The target is a DUF3277 family protein from Clostridia.

Target sequence: MGTVKTYSSRQVMIAFGNHSVSGYADDSFVTIEAKGDGVMSKTGCDGEIARAIDPNDQYSIKVVVLQTSPTNKFLQDKYTLDKKTGNGTFPVLIKDLKGGTLFSCDEAWVTKPASRVYGKDTNNREWTIETGAGELKEG

Starting minibinder sequence: SKEYFVKLEDDFTGRIEEDEDGDFWAALLQKNGQQMGNTPGPFDTFEEALDIAKEWRDLIYEYFIDR

Structure prediction before any mutation:
Amino acid sequence: MGTVKTYSSRQVMIAFGNHSVSGYADDSFVTIEAKGDGVMSKTGCDGEIARAIDPNDQYSIKVVVLQTSPTNKFLQDKYTLDKKTGNGTFPVLIKDLKGGTLFSCDEAWVTKPASRVYGKDTNNREWTIETGAGELKEG
Amino acid sequence: SKEYFVKLEDDFTGRIEEDEDGDFWAALLQKNGQQMGNTPGPFDTFEEALDIAKEWRDLIYEYFIDR
Repeated sequence: MGTVKTYSSRQVMIAFGNHSVSGYADDSFVTIEAKGDGVMSKTGCDGEIARAIDPNDQYSIKVVVLQTSPTNKFLQDKYTLDKKTGNGTFPVLIKDLKGGTLFSCDEAWVTKPASRVYGKDTNNREWTIETGAGELKEG
Repeated sequence: SKEYFVKLEDDFTGRIEEDEDGDFWAALLQKNGQQMGNTPGPFDTFEEALDIAKEWRDLIYEYFIDR
């Protein structure tokens, strides 16, 4: 897997289109993971090292919210619309509050219905979102 | 707790909350009153919280409205 960035949910702001993500599970994390391998090296048969660039700019985003979060309805509706029509995508903007990280993409989609997250709080829902080409900036 | 409402550009509103410990929390509201994002905090000062709301508004505008 490519680069993984993990943030406490209290340290990040997320918009999915016009929907603001809210109702995060206590002590949960937001994960932004690059799906491509980035810049790779390859060893040739005579021992030379060559560089290759993986063109895959997709990201995977995970958020964990309480069962009562209005984000559950938003994401479930988008998943249902996308599965029915192919038109359930939405743009994403993510900003960490204390650092310089900014993530943006024009199209993202819900990959599957929410997973139930087990632990101290069994009422949590985990959502996994994939993106088209995204941009992750460090500031 | 106390709430302060500060008008921002493009009909956004910063809602700043002061909790019982004197710490501040920031939220951004759209013109229809819906909140954009969580309510980040705590911040030591009103100005810090307000600056966060302004930054989020600028980013929302740049990436979702003015693109």

All structures and binding changes here are computed predictions, and none has been confirmed by measurement.

Can you tell whether the binder substitution F43W damages the interface of the starting design, our first reference?

Prediction: No, it likely benefits binding. The binder's loop residue F43 has no steady contact with the target, whereas W43 packs against target L97. The larger ring probably reaches a hydrophobic surface that phenylalanine misses. This mutant becomes the reference.

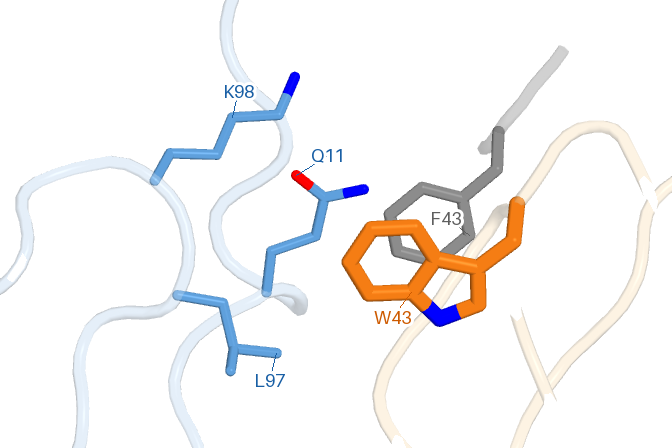
F43W near target Q11, L97 and K98, with the old side chain in gray, the new one in orange and target residues in blue. Only one of the repeated predictions is pictured each time, with dashes for its possible hydrogen bonds; the text counts only contacts that most of the models share.

Is L59M expected to enhance or reduce affinity?

Prediction: It is expected to reduce it. L59, on the binder's helix, rests against target K95 and L102, and the mutant cannot be placed reliably. Branched leucine may fit here better than flexible methionine. L59 stays.

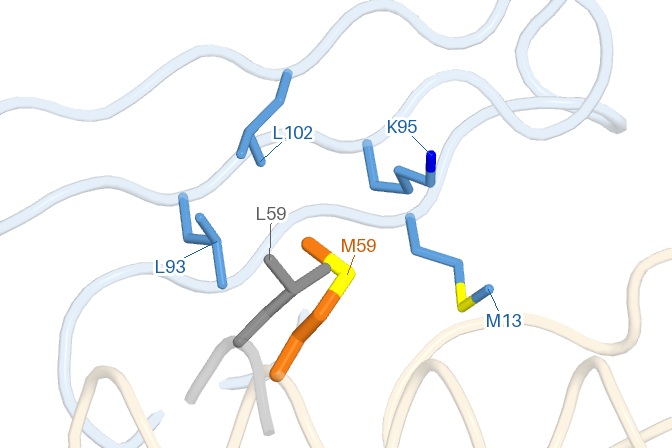
L59M beside target M13, L93, K95 and L102.

Which direction does binding move with N38A?

Prediction: Sharply downward. The binder's loop residue N38 hydrogen-bonds to the backbone of target V12 and I14 and lies against M13 and Y24. The mutant's placement is uncertain, but alanine lacks an amide side chain to pair with that strand, which likely explains the loss. N38 stays.

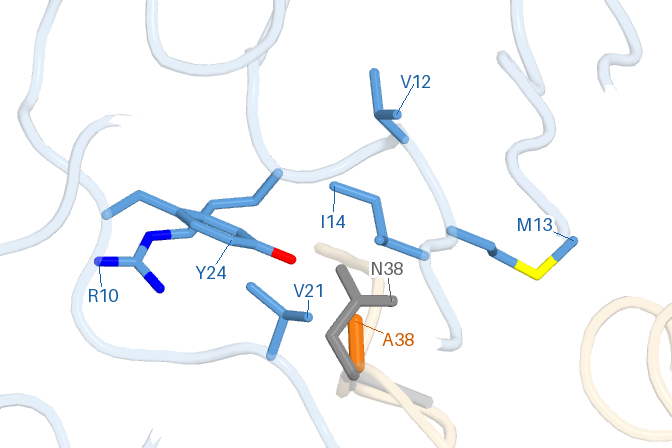
N38A overlaid on the reference pose, with target V12, M13, I14 and Y24.

Do M36V, N38D and I60A together compromise binding relative to the reference?

Prediction: Yes, severely, and no dependable pose emerges. In the reference, binder M36 contacts target N18 and binder I60 grazes target A15 and L93. Aspartate at 38 cannot donate side-chain hydrogen bonds as asparagine does, a plausible but unisolated cause. None is kept.

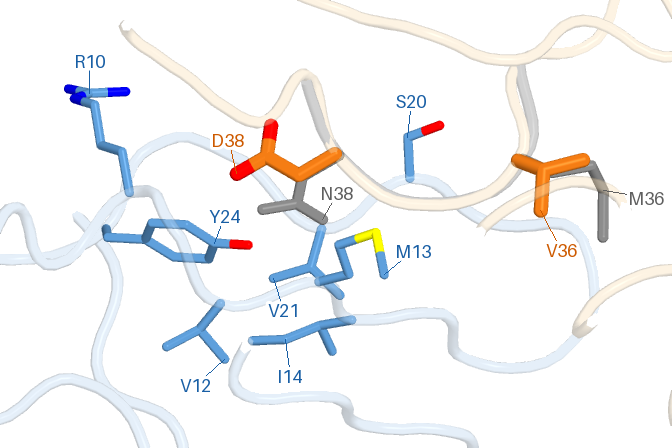
N38D and M36V overlaid on the reference pose, with target V12, I14, S20 and Y24.

Would you say that Q35P, W43Y and E55W damage the interface?

Prediction: Yes, binding likely suffers greatly. Binder Q35 only brushes target N18 and S20, and binder E55 only brushes target K95 and L97. The mutant, which has no trustworthy pose, constrains the loop, removes a negative charge near a lysine and shrinks the ring that meets target L97. Any of these could matter, and all are dropped.

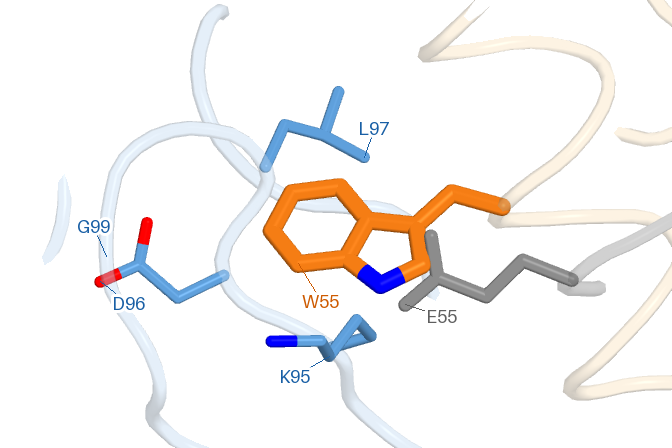
E55W near target K95, D96, L97 and G99.

Should M36E, I60V and R67L raise or lower affinity?

Prediction: They should lower it greatly. The mutant puts a charge where binder M36 meets target N18, shortens helix residue I60 and removes the charge behind binder R67's salt bridge to target D106. Its binding mode is unresolved and the cause cannot be singled out. The reference stands.

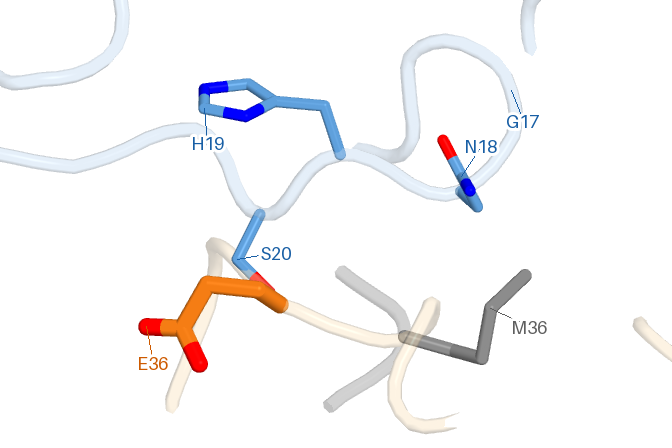
M36E overlaid on the reference pose, with target G17, N18, H19 and S20.

Which way does G37Y move binding?

Prediction: Upward. Binder G37 makes a backbone hydrogen bond to target S20, while Y37 packs against target A15 in a shifted pose. Binder D23 gains a salt bridge to target K5, and binder Q35 bonds to the backbone of target N18. These gains apparently outweigh the loss of binder N38's bonds to target V12 and I14. This mutant is the new reference.

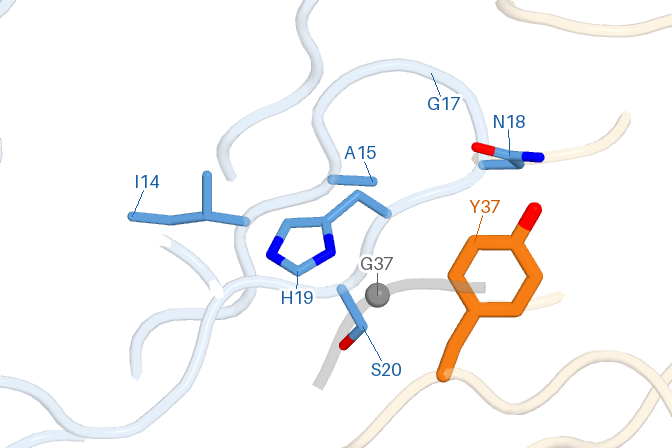
G37Y near target I14, A15, N18 and S20.

Do D44M, W56M and F64L compromise binding?

Prediction: Yes, heavily. Binder D44 has no steady target contact, but on the helix W56 covers target M13, I14 and L93, and F64 covers target A15, G17, P91, V92 and L93. Losing both rings may strip too much from this hydrophobic patch, though the mutant's pose is too uncertain to tell. None is retained.

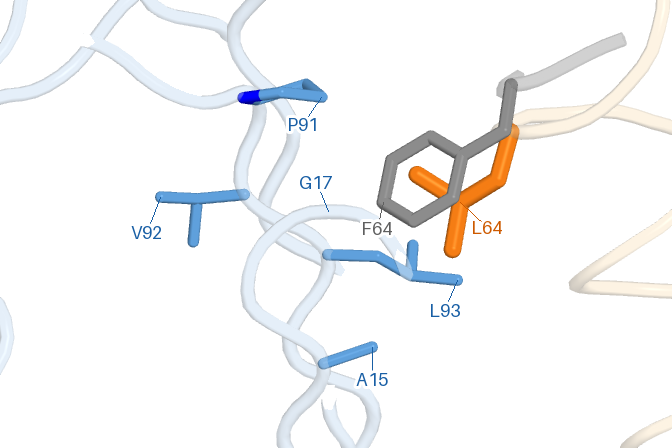
F64L beside target A15, G17, P91, V92 and L93.

Can you tell whether M36W, Y37G and F64M harm the interface?

Prediction: No, they likely benefit binding. Binder W36 lies against target G17 and N18, where methionine only skimmed S20. Binder G37 gives up tyrosine's contact with target A15 but pairs with the backbone of target H19 and V21. Binder M64 keeps phenylalanine's partners except target V92.

The pose shifts again, restoring binder N38's bonds to target V12 and I14 and losing the bonds from binder D23 to target K5 and binder Q35 to target N18. No single substitution can take the credit, and all three enter the reference.

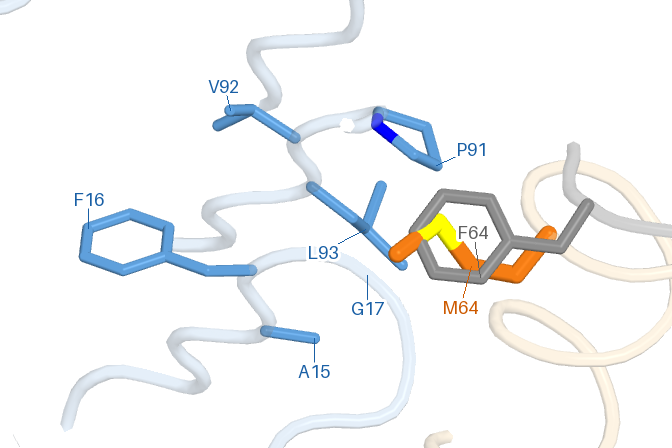
F64M beside target A15, G17, P91, V92 and L93.

Is P40V expected to be affinity-enhancing or affinity-reducing?

Prediction: Expected to be reducing. Binder P40 contacts target Q11 and L97, and valine trades Q11 for M13. Binder W25 and N38 also gain packing on target R10 and Y24, respectively, so the contacts do not explain the decline. Proline's rigidity may help shape the loop, and P40 stays.

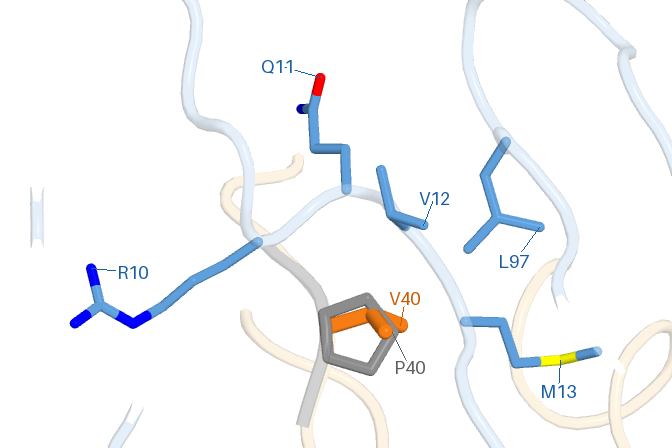
P40V near target Q11, M13 and L97.

In which direction does G37L move binding?

Prediction: Steeply downward. Binder G37 pairs with the backbone of target H19 and V21, and the leucine mutant has no reliable placement. Tyrosine helped here earlier, with a shifted pose and different neighbors, so side chains are not simply forbidden. Leucine may disturb the pairing without offering compensation. G37 stays.

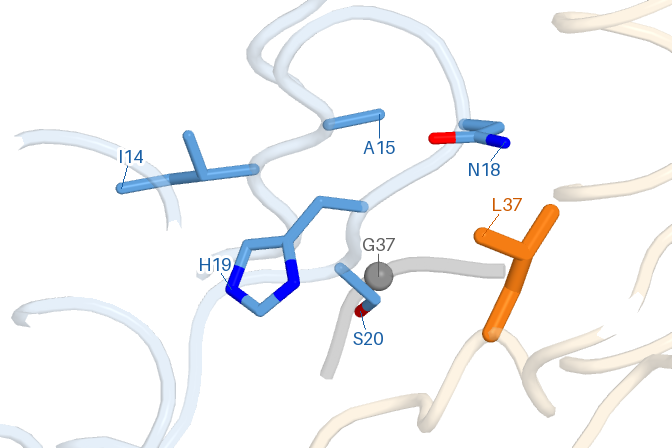
G37L near target A15, N18, H19 and S20.

Does R67L alone compromise binding relative to the reference?

Prediction: No, it roughly matches it. The binder's last residue loses its salt bridge to target D106 but still touches target P91, and binder L59 gains contact with target L102. The salt bridge therefore seems dispensable. With no clear gain, the reference keeps R67.

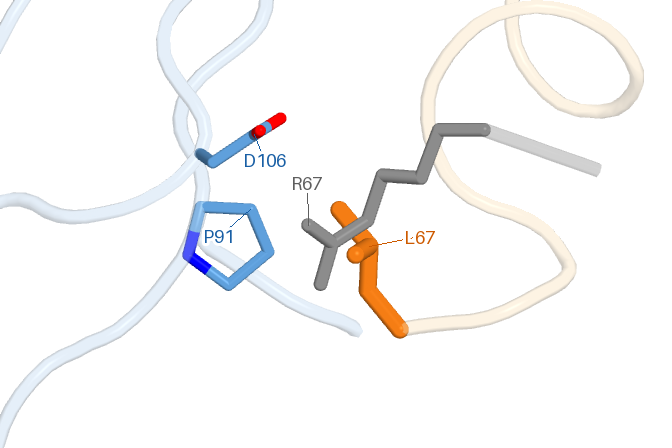
R67L with target P91 and D106, the old binder overlaid on the new pose.

Would you say that Q35Y, W36Y and R67K damage the interface?

Prediction: Yes, binding likely suffers badly. Binder Q35 loses its bond to the backbone of target V21, and both tyrosines make only glancing contact near target N18. Binder K67 preserves the salt bridge to target D106. The pose shifts, adding packing on target M13 and I14 but breaking backbone-directed bonds from binder G37 and N38, which probably costs more. The mutant is set aside.

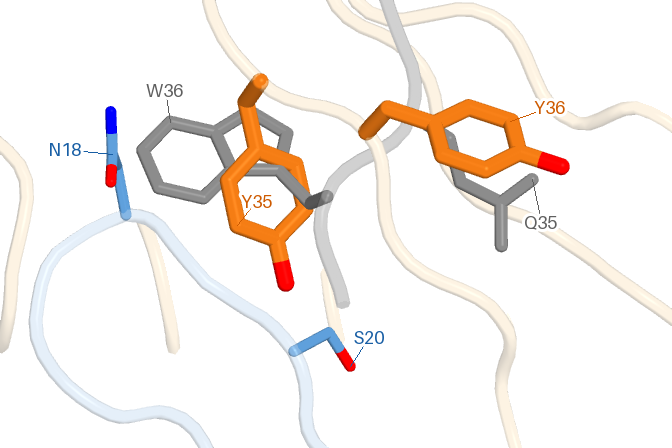
Q35Y and W36Y with target N18 and S20, the old binder overlaid on the new pose.

Are G41S, P42A and W56F expected to enhance or reduce affinity?

Prediction: They are expected to reduce it greatly. The backbones of binder G41 and P42 bond to target R10 and Q11, respectively, and binder W56 rests on target M13. The mutant's position is uncertain. Glycine and proline may give the loop a shape it needs, although W56F could also contribute. None is adopted.

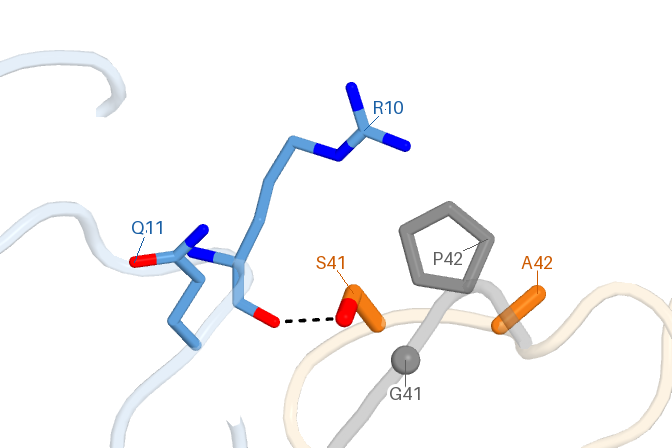
G41S and P42A beside target R10 and Q11.

Which way does binding move with D19K, Q35M and I52W?

Prediction: Far downward. Binder position 19 has no steady target contact either way. Binder M35 merely grazes target S20, where glutamine bonded to V21, and binder W52 adds target M13 to its L97 contact. The pose shifts, and despite new contacts with target N18 and L93, binder G37, N38 and G41 lose backbone pairing with target H19, I14 and R10. That loss likely dominates, and the reference is unchanged.

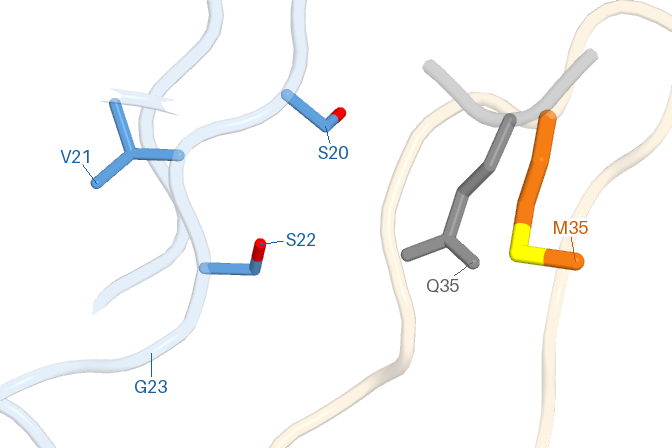
Q35M near target S20, V21, S22 and G23.

Do P42A, E55F and Y63F compromise binding?

Prediction: Yes, substantially, leaving no credible pose. Besides replacing the loop's P42, the mutant removes the charge by which binder E55 pairs with target K95. Binder Y63 lies on target L93, L102 and S104 and hydrogen-bonds to K137, and phenylalanine lacks its hydroxyl. These effects cannot be separated, and all three substitutions are discarded.

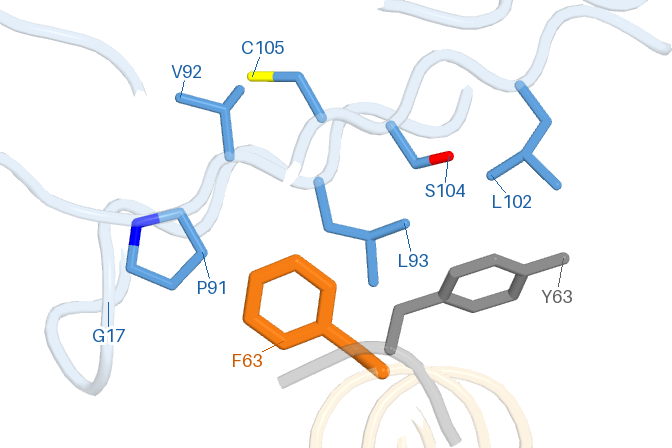
Y63F near target L93, L102 and S104.

Can you tell whether E9D, E47Q and W56Y damage the interface?

Prediction: No, they likely benefit binding. Binder positions 9 and 47 have no steady target contact before or after. Binder Y56 keeps tryptophan's packing on target M13 and adds a hydrogen bond to the backbone of I14, while binder I60 gains contact with target M13. The tyrosine hydroxyl is a plausible cause, though it is not tested alone. All three join the reference.

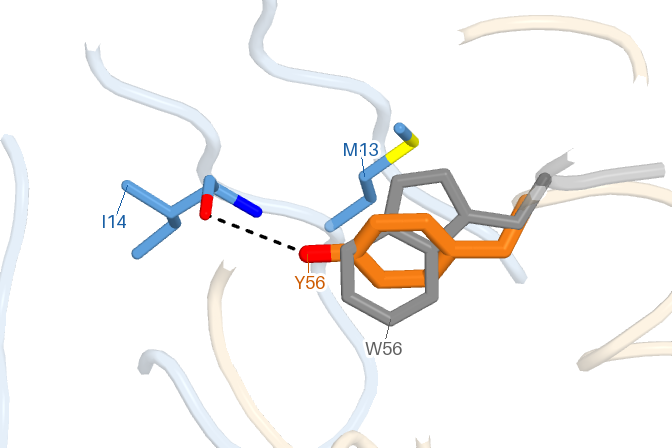
W56Y beside target M13 and I14.

Should W36L, G41I and I60W raise or lower affinity?

Prediction: They should lower it sharply. Binder W36 bonds to the backbone of target G17 and touches N18, binder G41 pairs with target R10 and Q11, and binder I60 meets target M13. The mutant cannot be positioned with confidence. Losing the indole or crowding either of the other sites could be responsible. The reference stands.

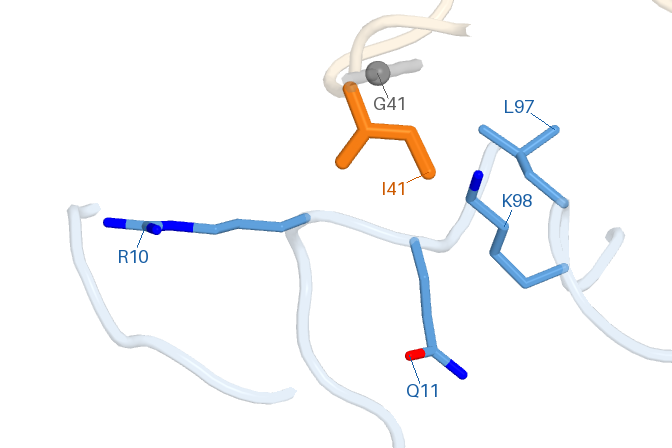
G41I near target R10, Q11, L97 and K98.

Which direction does binding move with G41S, P42A and I60V?

Prediction: Strongly downward, with no reliable pose. The mutant alters the binder's backbone partners for target R10 and Q11 and trims the side chain at 60 that meets target M13. The same loop pair fared poorly alongside W56F, which casts suspicion on it without isolating it. None is kept.

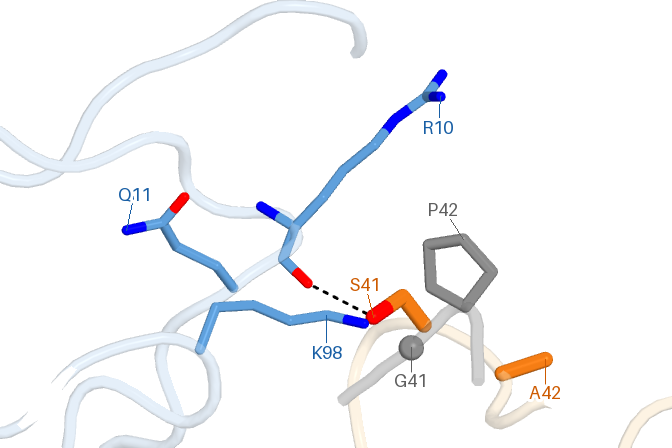
G41S and P42A near target R10, Q11 and K98.

The best design overall carries E9D, M36W, F43W, E47Q, W56Y and F64M. It has a confidently modelled interface and is predicted to bind far better than the start.

Final sequence: SKEYFVKLDDDFTGRIEEDEDGDFWAALLQKNGQQWGNTPGPWDTFQEALDIAKEYRDLIYEYMIDR

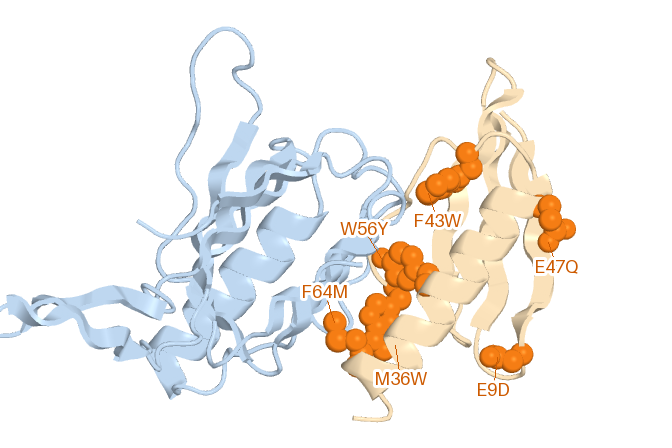
The final complex, with the target in pale blue, the binder in pale orange and side chains that differ from the start as orange spheres.

The predictions favor a binder loop that hydrogen-bonds along the target's backbone: asparagine at 38 for target S9, V12 and I14, glycine at 37 for H19, and glycine and proline at 41 and 42 for R10 and Q11. Tryptophans flank this stretch, with binder W36 at target G17 and N18 and binder W43 at target Q11, L97 and K98. Binder P40 and I52 also cover target L97.

On the helix, they favor hydrophobic side chains at binder L59, I60 and M64, spanning target M13, A15, P91, L93 and K95. Binder Y56 and Y63 combine packing with hydrogen bonds to target I14 and K137, respectively, and binder E55 offers a negative charge to target K95. The charge at binder 67 appears optional.

They disfavor N38A, G37L, P40V and L59M, each tested alone, and, less certainly, replacing binder G41 or P42. Extra packing that costs the loop its backbone bonds is usually a poor trade in these models, with G37Y the exception.